# A nanobody interface on LAMTOR3

The binder covered a surface of Ragulator complex protein LAMTOR3, from Decapoda, made up of two strands, the loop between them, and helical segments near both ends of the chain. All structures and binding effects described here were computed, and experiments might show something different.

Target sequence: MAEEMRRNLMELMKSTDDVLGIIVTDRDGVPILKVAEEEAPELGLRPTFISTFNIATDQAGKLGMGRNSRMVCVYGRYQVVHFNHLPMVVTVIASSVANTGQLLALDSQMAPLLASLTNVVDV

Starting nanobody (VHH): QLQLVESGGGLVQAGGSMRLSCAASGFGDITTMGWHRQAPGKQRELVAKIISSGTTYDDSVKGRFTISRDNTKNTVYLQMNSLKVEDTAVYYCAARVWEDNFSLIYWGQGTQVTVSS

A model of the two together, with the target as the first chain:
Amino acid sequence: MAEEMRRNLMELMKSTDDVLGIIVTDRDGVPILKVAEEEAPELGLRPTFISTFNIATDQAGKLGMGRNSRMVCVYGRYQVVHFNHLPMVVTVIASSVANTGQLLALDSQMAPLLASLTNVVDV
Amino acid sequence: QLQLVESGGGLVQAGGSMRLSCAASGFGDITTMGWHRQAPGKQRELVAKIISSGTTYDDSVKGRFTISRDNTKNTVYLQMNSLKVEDTAVYYCAARVWEDNFSLIYWGQGTQVTVSS
């Protein structure tokens, strides 16, 4: 079961161009499931990096446009997409040349896997 | 063999104090340790948890309960002060373990805490 979930996420990562890593965490950044290419930046996988998104998405929710469900962060070498899938956060790390639309489309493709992980998050 | 062993429960008068311990043995990378409780007829609820970056408490126990962890012994503690009758429950230790890029959750067998008026 755990191996099957990891394999499914690995296949999704490898089938999407320029994706370097996908990590599923709780809102505190504690890891639940990770797949990554060797080139993935270690910083993007750290709990503090991911938990900073929780602060950012909360602040974004105060702008009068409703709740923030995702955030795209473009850096010099990387793109990072955070999906807010209560009670989980999904972080996708990609190269800066990745197609942002394809990264955003990963959300629906991950939904079945996230549903099966829900019972792990409540610790 | 992987084990979570709770100790320290029992009977205590309201207003009293009690300390629970949970020793983890046989585990690799424990990312979260915590305490949940289940009162008769109620669902199990989080009481407190501890991760490397901090602690989290249920609102009903803030200021009265303190969670701490001894990493050298892989043991988590719950110091319970100013106990109330509504704190009566079975208290369970839980650990989330990171292994092979996946998390697994383990539960202890539980220890009864009874607060008498």

Residues are numbered sequentially along each chain, not by an antibody scheme. Each binder mutant was compared with the reference, the best design up to that point, and a substitution was carried forward only where stated.

## CDR3, CDR1 and the target's C-terminal end

The first substitution was Arg96 to Met, in CDR3. The arginine had formed a salt bridge with target Asp26, lain against Val30 and Val123, and hydrogen-bonded to the backbone of Val120 and Val121. Given methionine, binding was expected to diminish. The mutant could not be placed reliably on the target, plausibly because methionine offers neither a charge nor side-chain hydrogen-bond donors.

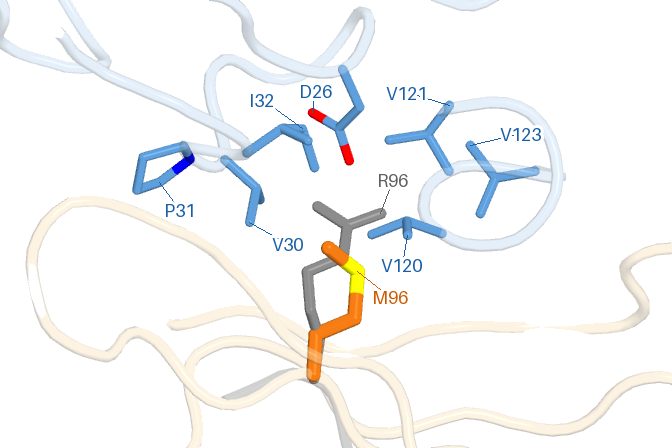
Arg96 (gray) to Met (orange), with target residues in blue, including Asp26, Val120 and Val121. Here and below, any dashes link polar atoms that lie close in one sampled model; the discussion ignores those that don't recur across predictions.

In CDR1, Thr32 to Val replaced a residue that rested against target Val123. The computed verdict was improved binding, and this mutant became the reference. Val32 met target Val30 instead, while binder Arg96 lost its packing with both valines. Exchanging a hydroxyl for a methyl group probably suited these nonpolar neighbors.

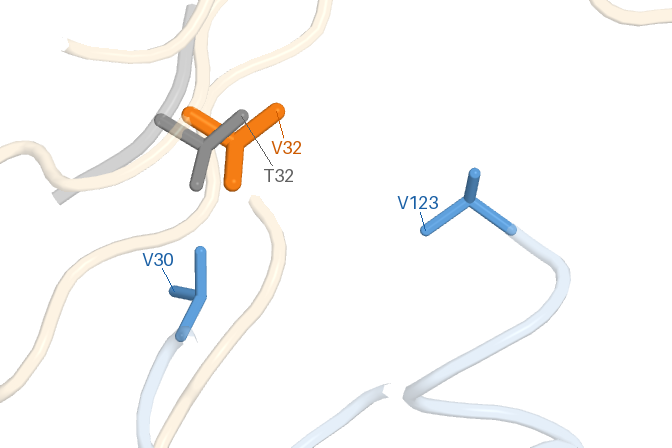
Thr32 to Val, with target Val30 and Val123.

Ile105 to Asn altered a CDR3 side chain touching target Val120 and Val123. It probably left the binder holding about as tightly, by the prediction, and was not kept. Asn105 touched only Val123, but binder Val32 and Arg96 gained contacts with that same target residue, which may have compensated.

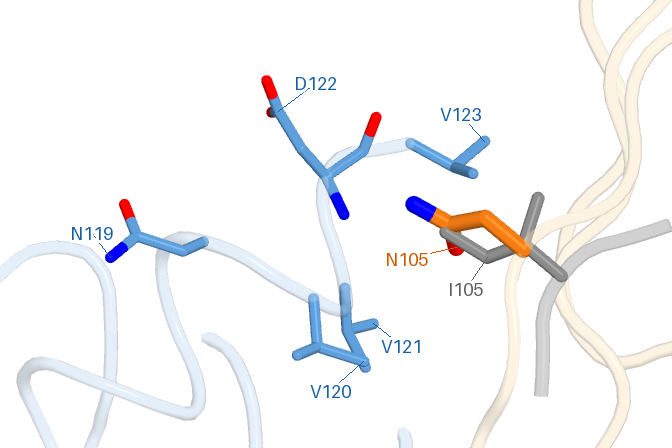
Ile105 to Asn, with target Asn119 through Val123.

## CDR3 along the strand and N-terminal helix

Trp98 to Met removed a ring system that lay across target Pro31, Ile32, Leu33 and Lys34. This mutant's predicted grip was far looser than the reference's. No dependable bound arrangement emerged, suggesting that a slim, flexible chain could not replace the broad indole surface.

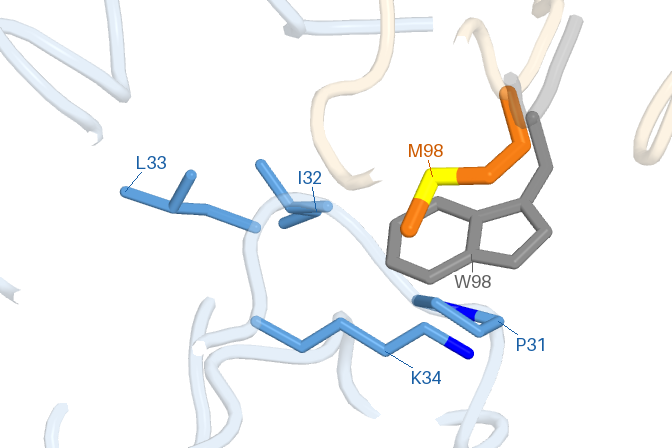
Trp98 to Met, with target Pro31 through Lys34.

Phe102 to Arg changed the residue nestled among target Ala2, Met5, Leu33 and Leu117. According to the prediction, it made the binder far worse at holding the target. The complex's geometry was uncertain, but a positive charge was likely unwelcome in a hydrophobic patch near target Arg6.

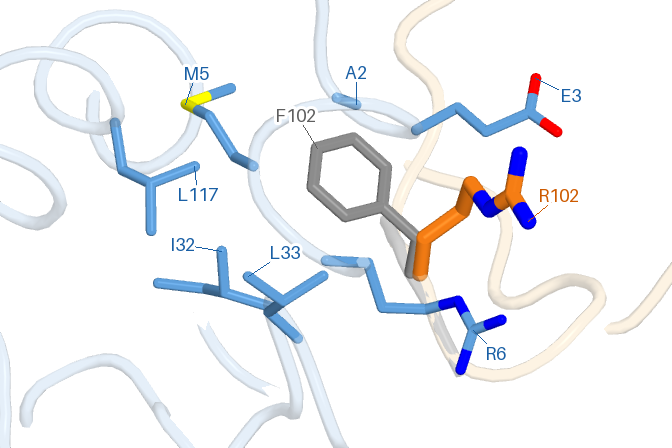
Phe102 to Arg, with target Ala2, Met5, Arg6, Leu33 and Leu117.

Phe102 to Asp brought the opposite charge to the same patch. The change hurt modelled binding severely. Asp102 formed a salt bridge with target Arg6 but lost all the ring's packing. Apparently neither the ion pair nor added contacts from binder Val32 and Arg96 repaid that loss.

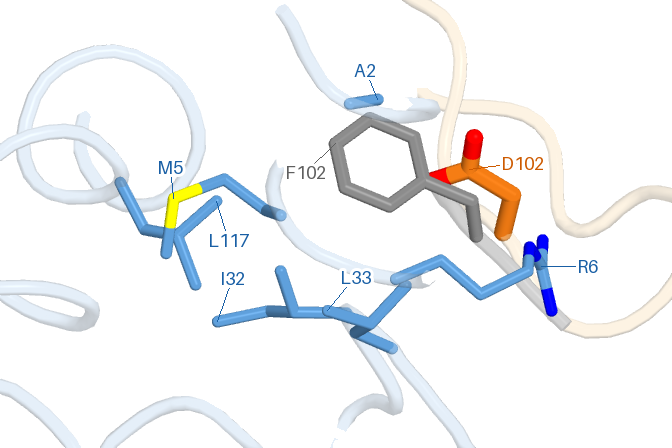
Phe102 to Asp, with target Ala2, Met5, Arg6, Leu33 and Leu117.

Asn101 to Val replaced a residue that leaned on target Lys34 and hydrogen-bonded to it through both backbone and side chain. With valine, weaker binding was expected. Val101 kept the backbone bond but packed against target Arg6 instead, so the amide's hold on Lys34 seemed to matter.

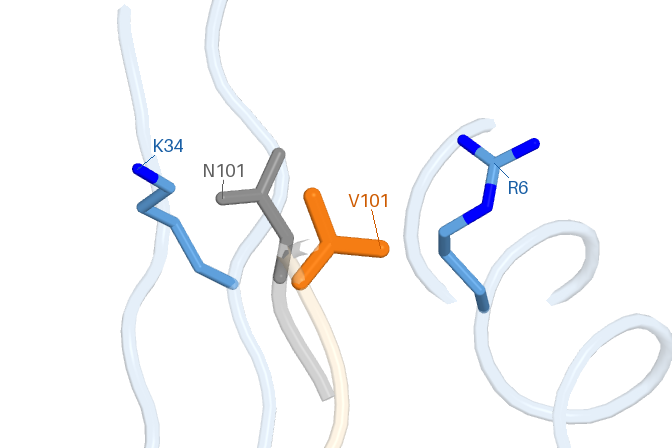
Asn101 to Val, with target Arg6 and Lys34.

## The target's loop and adjoining strand

Val32 to Trp enlarged the CDR1 residue touching target Val30. The predicted verdict was greatly reduced binding. No trustworthy placement was found, and the indole was probably too bulky for a site that had accommodated threonine and valine.

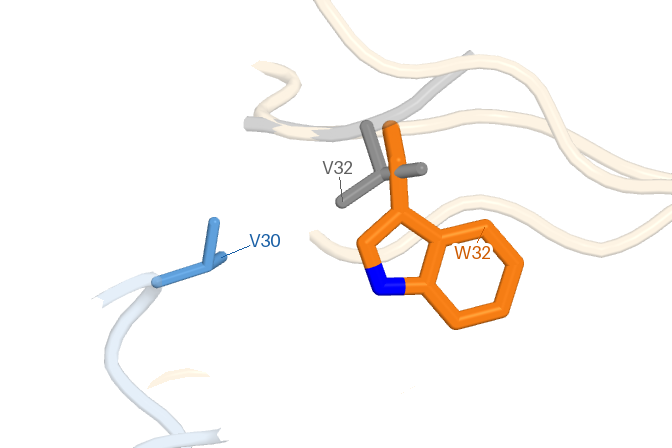
Val32 to Trp, with target Val30.

Trp98 to Tyr set a different aromatic residue where tryptophan had spanned target Pro31 through Lys34. As modelled, this probably left the nanobody binding less tightly. Tyr98 reached only Pro31 and Ile32. Its penalty was milder than methionine's, suggesting that a ring helped but that covering the whole stretch took the larger indole.

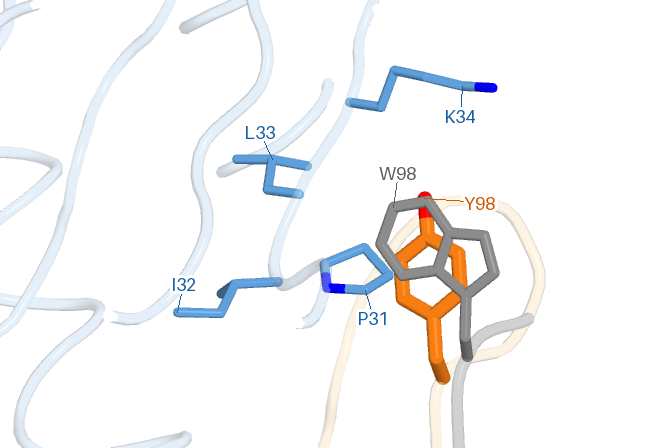
Trp98 to Tyr, with target Pro31 through Lys34.

Asn101 to Glu put an acid in place of the amide bonded to target Lys34. The mutant's computed grip was looser than before. Glu101 retained the backbone bond and both touched and ion-paired with target Arg6, while binder Phe102 lost contact with target Met5, Leu33 and Leu117. The new salt bridge may have drawn CDR3 away from the hydrophobic patch.

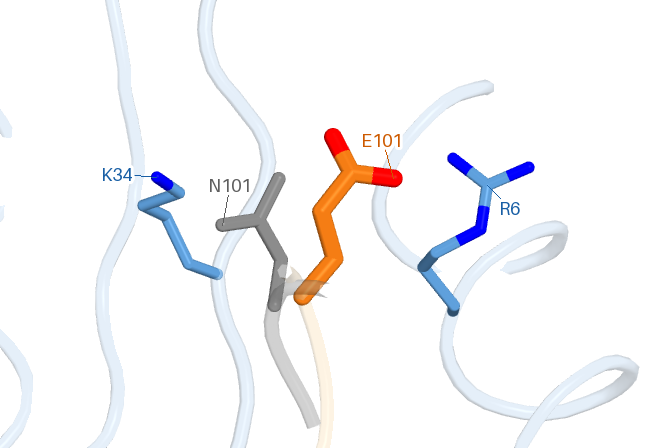
Asn101 to Glu, with target Arg6 and Lys34.

## The target's C-terminal valines and nearby aspartates

Ile105 to Pro introduced a small ring where isoleucine had contacted target Val120 and Val123. According to the prediction, it made the binder better at holding the target, and Pro105 joined Val32 in the reference. Proline touched the same valines, so the contacts did not explain the gain. A more compact shape or a stiffer backbone might have contributed.

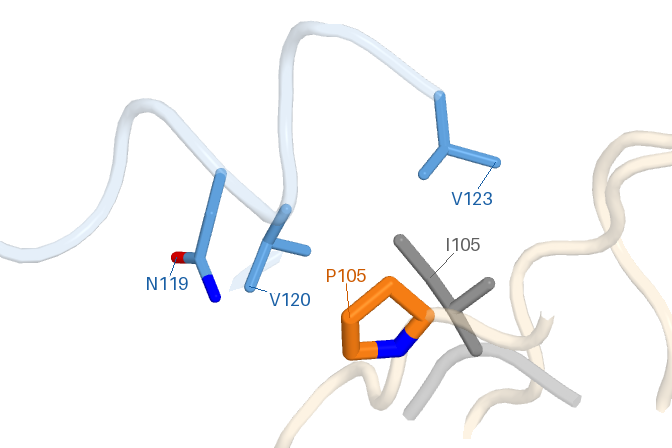
Ile105 to Pro, with target Asn119, Val120 and Val123.

In CDR2, Lys49 to Tyr replaced a residue that only grazed target Asp26, Asp28 and Val123 in this reference, although it had formed a salt bridge with Asp28 at the start. The change badly hurt predicted binding. The mutant had no reliable docked position. Losing a positive charge near the aspartates, adding a bulky ring, or both could have been responsible.

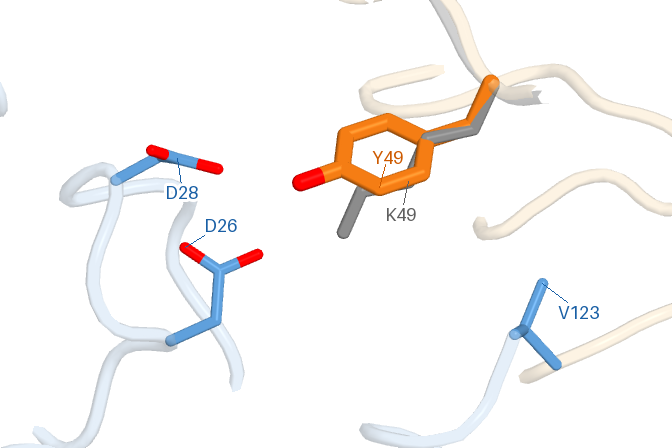
Lys49 to Tyr, with the mutant laid onto the reference pose beside target Asp26, Asp28 and Val123.

Pro105 to Val exchanged the ring lying against target Val120 and Val123 for a short branched chain. Given valine, binding was expected to be essentially unaltered, and proline stayed. Val105 kept both partners, which suggested that compact nonpolar shape mattered more here than proline's rigidity.

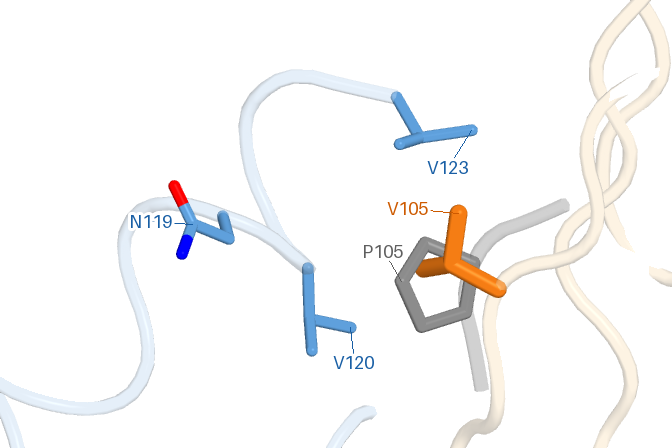
Pro105 to Val, with target Asn119, Val120 and Val123.

## The CDR3 tip and CDR2

Asn101 to Ser shortened a residue that packed against target Lys34 and shared a backbone hydrogen bond with it. By the prediction, this probably left the binder attached far less tightly. Ser101 kept only the backbone bond. Binder Asp100 also lost its hydrogen bond to target Arg6, and binder Phe102 parted from target Met5 and Leu117. Asparagine thus appeared to help position its neighbors.

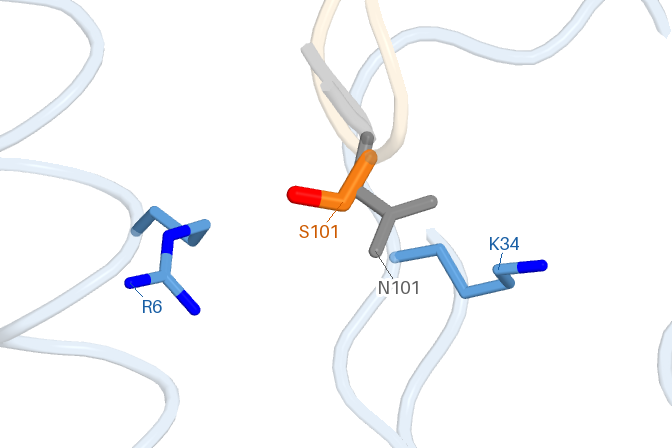
Asn101 to Ser, with target Arg6 and Lys34.

Ile51 to Leu moved the branch point of a CDR2 side chain resting on target Asp28 and Val30. This mutant's modelled grip was much looser than before. Leu51 merely brushed those residues and target Pro47, implying that the fit depended on shape as well as hydrophobicity.

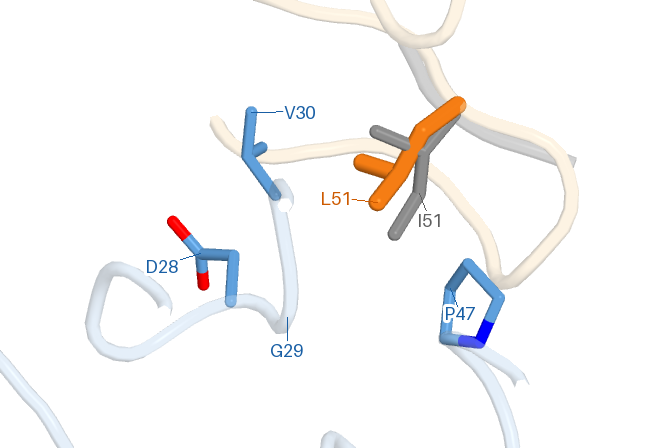
Ile51 to Leu, with the reference binder laid onto the mutant's pose beside target Asp28, Val30 and Pro47.

Phe102 to Val shrank the side chain contacting target Ala2, Met5, Leu33 and Leu117. According to the prediction, it improved the binder's hold, and it was kept. Val102 retained target Ala2 and Leu33, gave up Met5 and Leu117, and packed against Arg6. Unlike arginine or aspartate, valine preserved the position's nonpolar character, and its smaller size may have let CDR3 settle more comfortably.

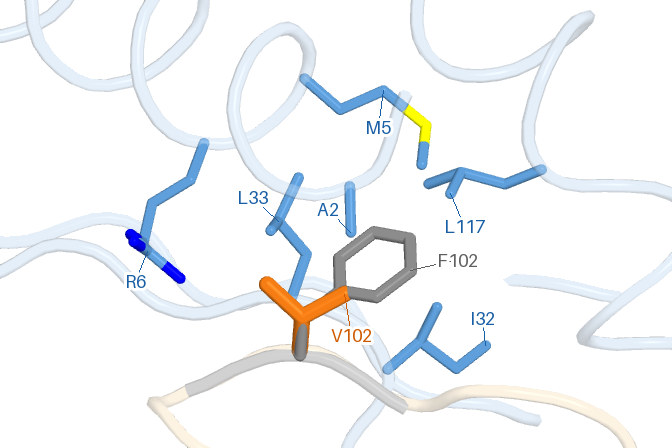
Phe102 to Val, with target Ala2, Met5, Arg6, Leu33 and Leu117.

## The whole interface

The best design overall combined Thr32 to Val, Ile105 to Pro and Phe102 to Val, and was predicted to bind far better than the start.

Final sequence: QLQLVESGGGLVQAGGSMRLSCAASGFGDITVMGWHRQAPGKQRELVAKIISSGTTYDDSVKGRFTISRDNTKNTVYLQMNSLKVEDTAVYYCAARVWEDNVSLPYWGQGTQVTVSS

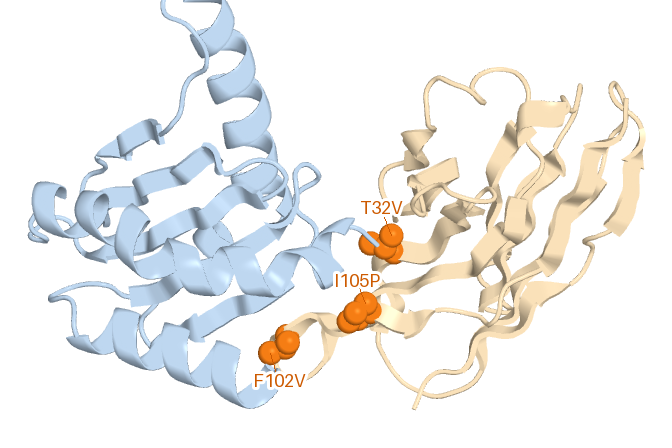
The final complex, with the target pale blue, the binder pale orange, and side chains that differ from the start as orange spheres.

Near the target's acidic Asp26 and Asp28, the predictions favored positive side chains, supplied by binder Arg96 and Lys49. Along the target's strand they favored the broad ring of binder Trp98 and the amide of Asn101, and against its loop the beta-branched shape of binder Ile51. Compact nonpolar residues did best at binder positions 32, 102 and 105: valine at the first two, and proline or valine at the third.

The predictions disfavored great bulk at binder position 32, either charge at 102, smaller side chains at 98, and the uncharged replacements tried at 49 and 96. They also argued against trading hydrophobic packing for a salt bridge with target Arg6, and against assuming that conservative substitutions such as Ile51 to Leu or Asn101 to Ser would be harmless.